# Designing a minibinder against a Bowmanella CBS domain-containing protein

The target is a CBS domain-containing protein from Bowmanella.

Target sequence: MRIGDLPLRTVIRYVKTTDTLETARQQMLKTNVSSLLVVDSQAAPKAILTSRDMLKVSSTEHVPIASLASRPLLTLSEDADMRQACSLMLEHGCHHVVVVRNEDVVGVLSSLDIVAYYLSL

Starting binder: MSFVDEVIEFAKLAAERDDNYEEDNGELIAWWRFYGDNFALYVSEDRASLYKNGVEKNLLELDDEEEEEIREEMEEMVEEYEAEQ

Every structure and every effect on binding described here is a computer prediction, not a measurement.

## Variant 1

The binder takes two edits, asparagine 20 to histidine and tryptophan 31 to tyrosine. Asn20, in a loop, hydrogen-bonds to target Lys46, while Trp31, on strand 2, rests against target Thr17, Lys46 and Ala66.

The pair is expected to enhance affinity greatly, making this the incumbent, the design that subsequent edits build on. His20 meets target Ser70, and Tyr31 trades target Lys46 for Ala69. Binder Trp32 gains a backbone hydrogen bond to Ser70, binder Glu22 and Asp24 settle against target Thr17 and Ser41 respectively, and binder Tyr51 leaves target Ser67. The smaller ring may let strand 2 sit closer, though neither edit can be credited alone.

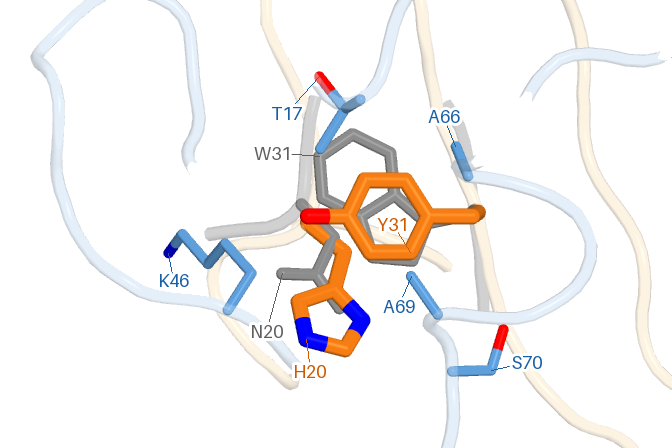
Tryptophan 31 to tyrosine and asparagine 20 to histidine, with old side chains gray, new ones orange, and target Thr17, Lys46, Ala66, Ala69 and Ser70 blue. Each close-up shows one of several predicted models, with close polar atoms joined by dashes; the description keeps to bonds found in a majority of the models.

## Variant 2

In a binder loop, the edit is glycine 54 to threonine. The glycine only grazes target Val63 and Ser67.

This is expected to enhance affinity and is carried forward. Thr54 nestles against target Val63 and Leu68, while binder Glu22 loses its packing against target Thr17. Threonine's methyl group probably covers hydrophobic surface that glycine leaves open.

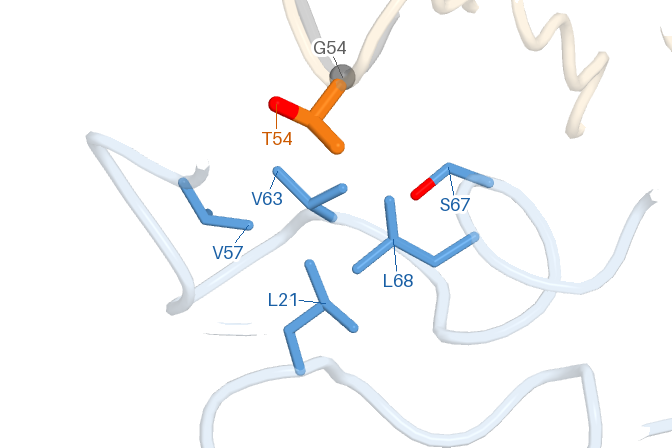
Glycine 54 to threonine, near target Val57, Val63, Ser67 and Leu68.

## Variant 3

Binder strand 1 receives glutamate 22 to aspartate and aspartate 24 to asparagine. Glu22 hydrogen-bonds to target Thr17 and the Ser41 backbone, and presses against the similarly charged Asp40. Asp24 touches Ser41.

Together they are expected to enhance affinity, and both join the incumbent. Asp22 loses the Thr17 bond but hydrogen-bonds to both backbone and side chain of Ser41, staying near Asp40 without pressing on it. Asn24 still touches Ser41. Less crowding and less negative charge near Asp40 may explain the gain.

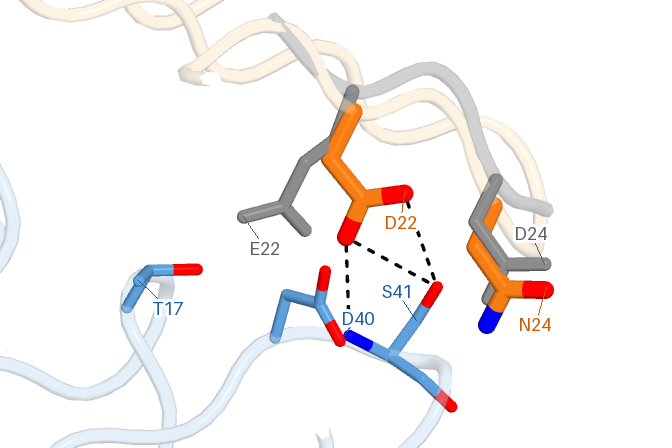
Glutamate 22 to aspartate and aspartate 24 to asparagine, beside target Thr17, Asp40 and Ser41.

## Variant 4

This variant combines aspartate 19 to glycine with glutamate 27 to tyrosine. In the incumbent, loop residue Asp19 forms a backbone hydrogen bond and a salt bridge with target Lys46. Glu27, on strand 2, hardly reaches target Thr18.

The combination is expected to reduce affinity sharply and yields no reliable complex. Glycine cannot form the salt bridge and may loosen the loop, but the tyrosine could also contribute.

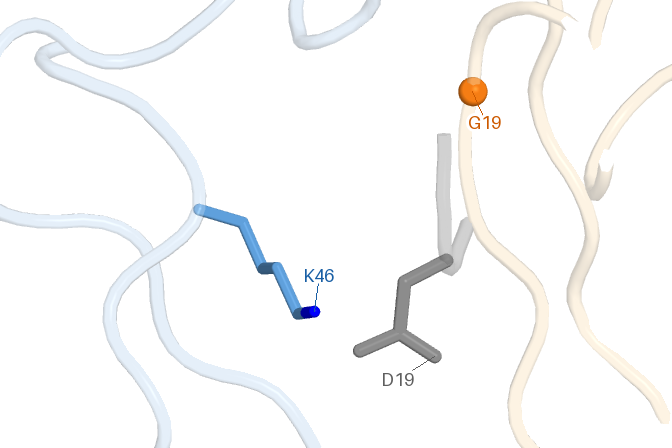
Aspartate 19 to glycine, overlaid on the incumbent's pose beside target Lys46.

## Variant 5

Next come phenylalanine 39 to asparagine and tyrosine 51 to methionine. Phe39, on binder strand 3, skims target Ser70. Tyr51, on strand 4, hydrogen-bonds to the target's His62 backbone and lies against Val63 and Pro64.

These edits are expected to reduce affinity greatly, leaving the binder's placement uncertain. Methionine lacks tyrosine's ring and hydroxyl, and losing the hydrophobic Phe39 might unsettle the binder's fold.

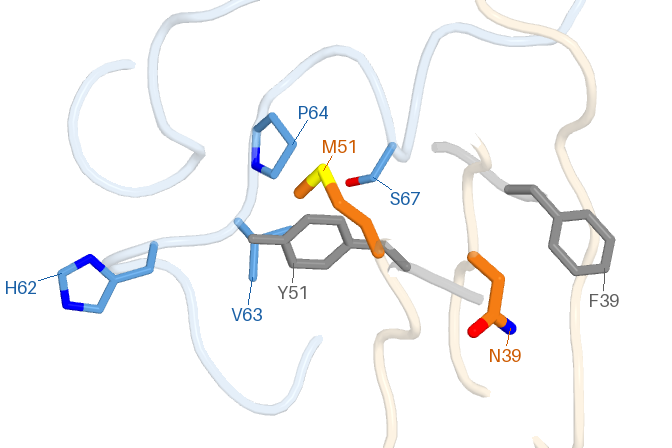
Tyrosine 51 to methionine and phenylalanine 39 to asparagine, overlaid on the incumbent's pose with target His62, Val63, Pro64 and Ser67.

## Variant 6

The binder edits are aspartate 22 to proline and isoleucine 29 to leucine. Asp22 bonds to target Ser41, and Ile29, on strand 2, sits against target Thr18, Pro64 and Ala66.

The variant is expected to reduce affinity steeply, and no dependable pose emerges. Proline has no polar side chain and may distort strand 1, while leucine's different branching could fit less well.

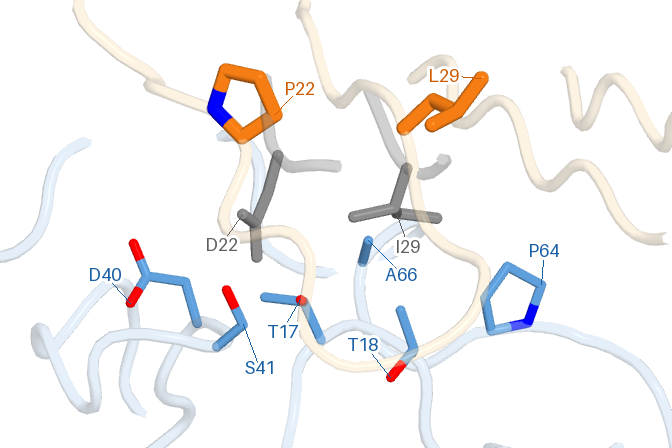
Isoleucine 29 to leucine and aspartate 22 to proline, overlaid on the incumbent's pose with target Thr18, Ser41, Pro64 and Ala66.

## Variant 7

Here asparagine 24 to aspartate accompanies tyrosine 31 to phenylalanine. Binder Asn24 touches target Ser41, and Tyr31 covers target Thr17, Ala66 and Ala69.

Though conservative, the edits are expected to reduce affinity greatly, with no trustworthy placement. Restored negative charge near target Asp40, the missing hydroxyl, or both could be responsible.

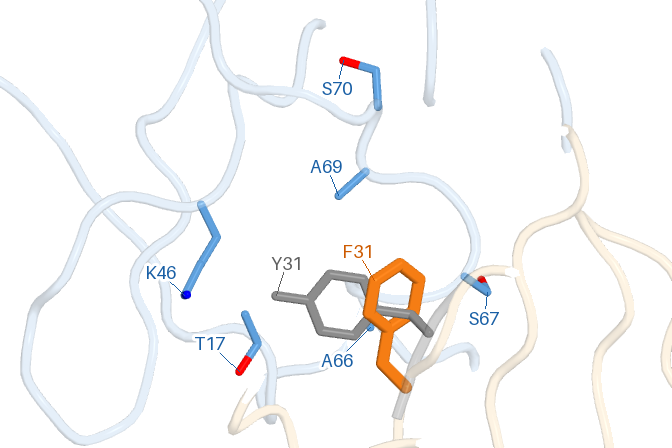
Tyrosine 31 to phenylalanine, among target Thr17, Lys46, Ala66 and Ala69.

## Variant 8

The single edit is histidine 20 to tyrosine, at the binder loop position that leans on target Ser70.

It is expected to reduce affinity sharply, and the binding geometry becomes uncertain. The longer tyrosine may not fit where histidine does.

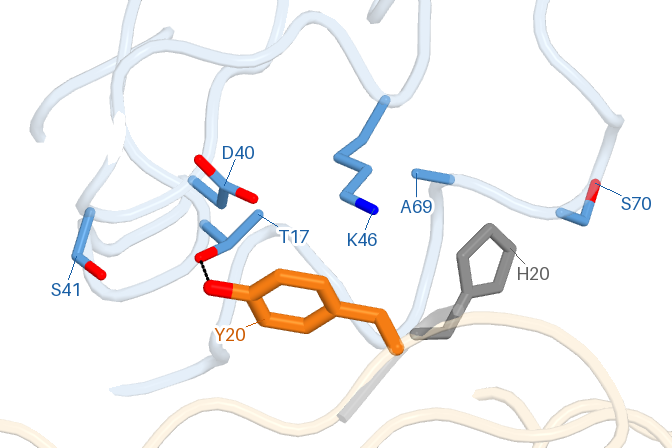
Histidine 20 to tyrosine, near target Lys46, Ala69 and Ser70.

## Variant 9

This variant pairs tyrosine 31 to arginine with alanine 40 to tyrosine. Binder Tyr31 contacts target Thr17, Ala66 and Ala69, and binder Ala40, on strand 3, meets target Ser67.

The pair is expected to reduce affinity by a wide margin and gives no credible complex. Arginine would bring positive charge near target Lys46, and tyrosine may crowd Ser67.

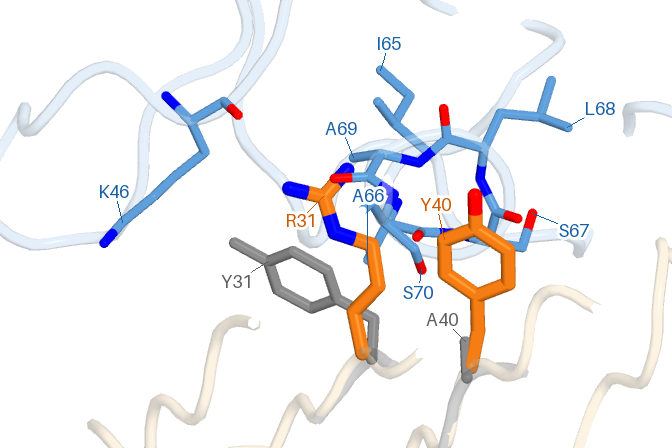
Tyrosine 31 to arginine and alanine 40 to tyrosine, overlaid on the incumbent's pose with target Lys46, Ala66, Ser67 and Ala69.

## Variant 10

Two binder loops change, through aspartate 19 to glutamate and threonine 54 to asparagine. Asp19 pairs with target Lys46, and the incumbent's Thr54 touches target Val57 as well as Val63 and Leu68.

This is expected to reduce affinity greatly, with no reliable pose to inspect. Glutamate's extra length may misplace the charge, and asparagine's polar amide seems ill suited to a hydrophobic patch.

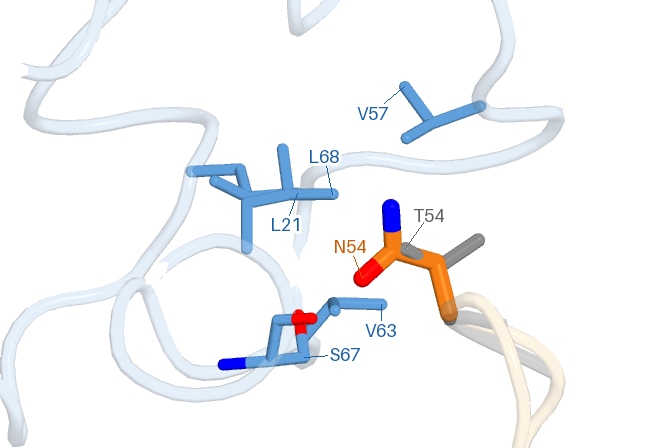
Threonine 54 to asparagine, overlaid on the incumbent's pose with target Val57, Val63 and Leu68.

## Variant 11

Threonine 54 to serine removes a methyl group from the binder residue facing target Val57, Val63 and Leu68.

That alone is expected to reduce affinity steeply and leaves the pose in doubt. Serine keeps the hydroxyl, which suggests that threonine's methyl group or branched shape is what matters.

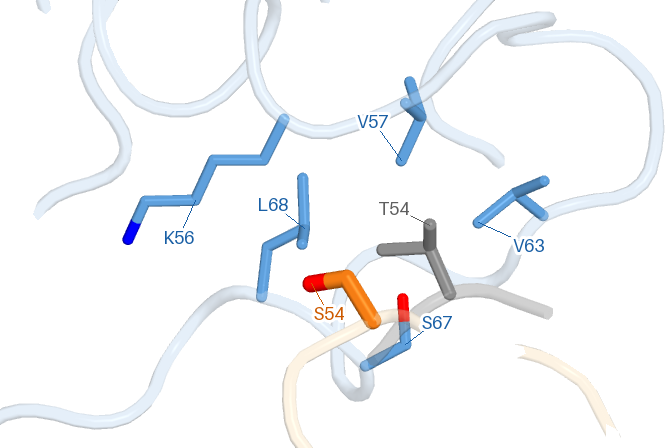
Threonine 54 to serine, beside target Val57, Val63 and Leu68.

## Variant 12

On binder strand 3, alanine 40 to phenylalanine changes the residue resting on target Ser67.

The edit is expected to reduce affinity greatly, and the binder finds no convincing position. There is probably no room for a ring, which also fits the tyrosine in variant 9.

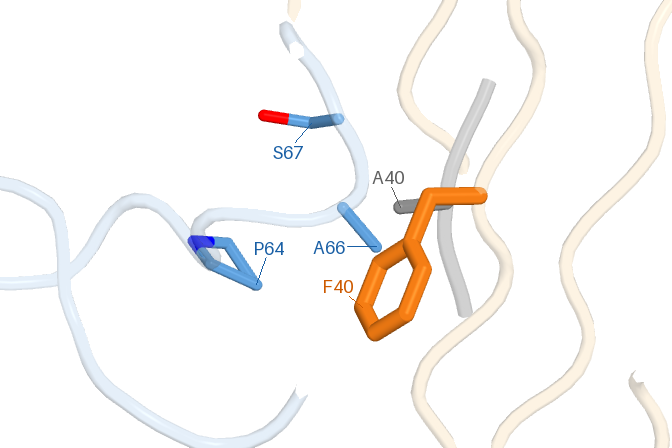
Alanine 40 to phenylalanine, near target Pro64, Ala66 and Ser67.

## Variant 13

Aspartate 22 to glutamate and threonine 54 to glycine restore two of the binder's starting residues. Asp22 bonds to target Ser41, while Thr54 covers target Val57, Val63 and Leu68.

Reverting both is expected to reduce affinity sharply. Glu22 keeps the Ser41 bonds but presses against target Asp40, Gly54 merely brushes target Val63 and Ser67, and binder Trp32 loses its backbone bond to target Ser70. Charge repulsion and lost hydrophobic contact are plausible causes, in line with variants 2 and 3.

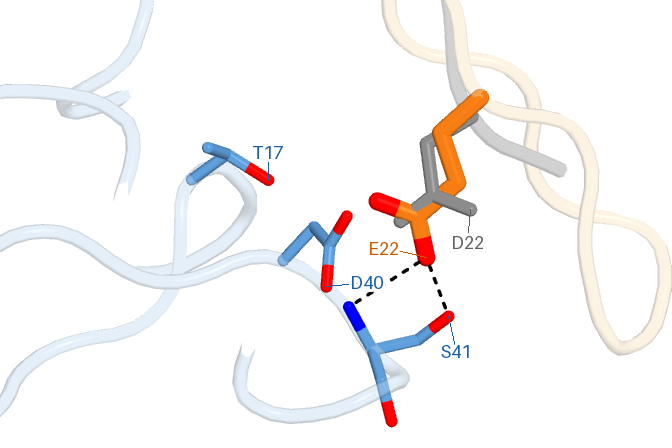
Aspartate 22 to glutamate, beside target Thr17, Asp40 and Ser41.

## Variant 14

Now tyrosine 31 to tryptophan accompanies threonine 54 to glycine. Binder Tyr31 lies on target Thr17, Ala66 and Ala69, and Thr54 on target Val57, Val63 and Leu68.

This variant is expected to reduce affinity. Trp31 keeps tyrosine's contacts, adds target Lys46 and Ser70, and hydrogen-bonds to the Ala69 backbone. Gly54 scarcely reaches Val63, and binder Asp22 now presses on target Asp40. Those costs may outweigh anything the larger ring adds.

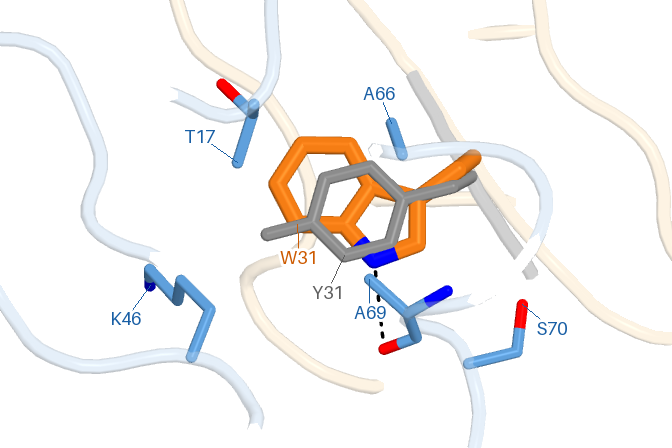
Tyrosine 31 to tryptophan, among target Thr17, Lys46, Ala66, Ala69 and Ser70.

## Variant 15

Glutamate 27 to glutamine neutralizes a binder residue on strand 2 that only grazes target Thr18.

It is expected to reduce affinity greatly, and no dependable complex results. The contacts do not explain this, but it cautions against blaming variant 4 on Gly19 alone.

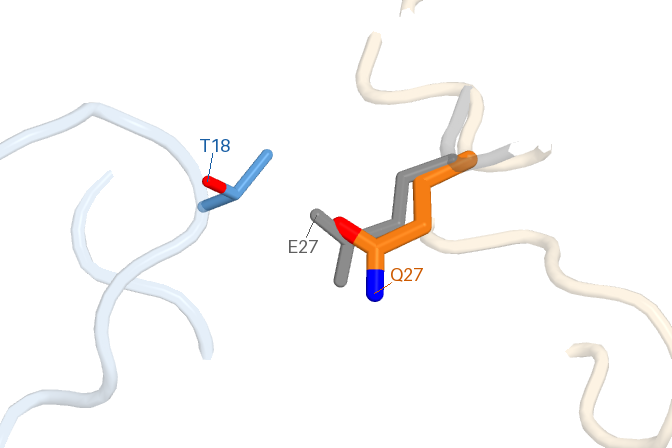
Glutamate 27 to glutamine, overlaid on the incumbent's pose beside target Thr18.

## Variant 16

The edits are arginine 33 to glutamine and threonine 54 to phenylalanine. Arg33, on binder strand 2, lies against target Arg71, and Thr54 against target Val57, Val63 and Leu68.

Together they are expected to reduce affinity steeply, leaving the placement unresolved. Phenylalanine is hydrophobic but may be too bulky here, and the shorter glutamine could lose the Arg71 contact.

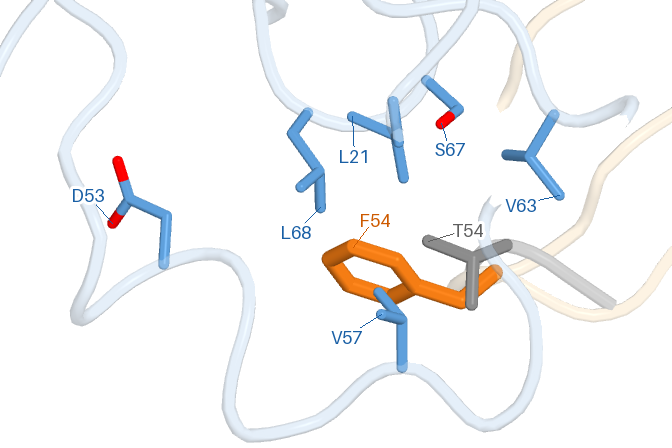
Threonine 54 to phenylalanine, overlaid on the incumbent's pose with target Val57, Val63 and Leu68.

## Variant 17

On binder strand 4, arginine 47 to glycine replaces a residue that hydrogen-bonds to the backbone of target His62.

This edit is expected to reduce affinity greatly and gives no reliable pose. Losing that bond may matter, as may glycine's tendency to destabilize strands.

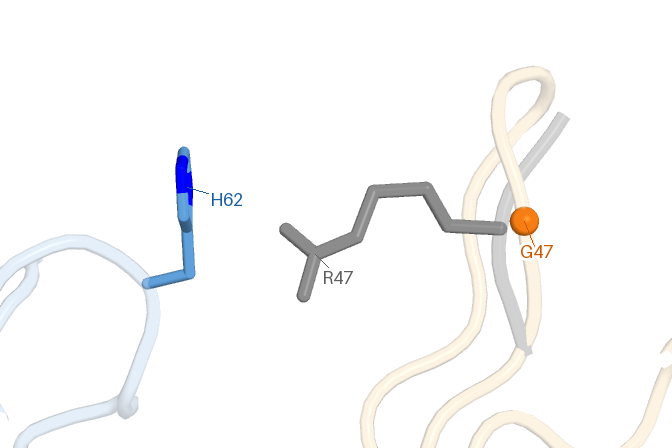
Arginine 47 to glycine, overlaid on the incumbent's pose beside target His62.

## What this target wants from a binder

The best design is variant 3, carrying His20, Asp22, Asn24, Tyr31 and Thr54. Together, these edits are expected to enhance affinity greatly over the start.

Final binder: MSFVDEVIEFAKLAAERDDHYDENNGELIAYWRFYGDNFALYVSEDRASLYKNTVEKNLLELDDEEEEEIREEMEEMVEEYEAEQ

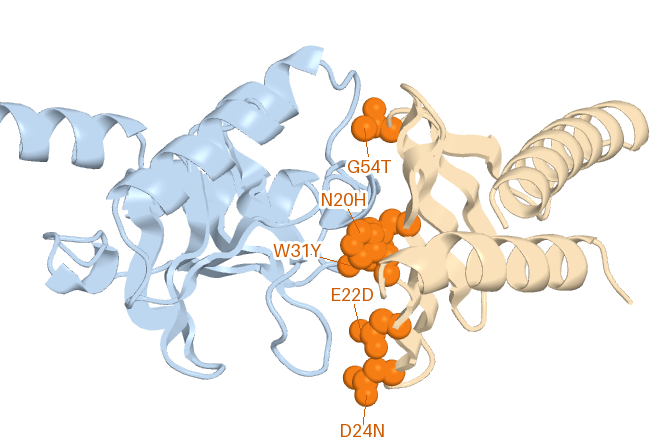
The final complex, with the target pale blue, the binder pale orange, and side chains that differ from the start as orange spheres.

The predictions favor a binder sheet lying closely against the target from His62 to Arg71. At its center, binder Ile29 and Tyr31 supply a branched hydrophobic side chain and a phenolic ring around target Ala66, and binder position 40 stays small opposite target Ser67. Binder Arg47 and Tyr51 hydrogen-bond to the target's His62 backbone, while the backbone of binder Trp32 bonds to target Ser70. At binder position 54, compact, branched threonine suits target Val57, Val63 and Leu68 best of the residues tried.

Along the polar edge, the predictions favor binder Asp19 at target Lys46, His20 at target Ser70, and a short Asp22 with a neutral Asn24 near target Asp40 and Ser41. The preferences at binder positions 19, 22, 24, 29, 31 and 51 rest on paired edits, so they are less certain.

The single edits argue against tyrosine at binder position 20, a bulky ring at 40, glycine at 47, and serine or glycine at 54. They also favor keeping binder Glu27, even though it makes so little contact.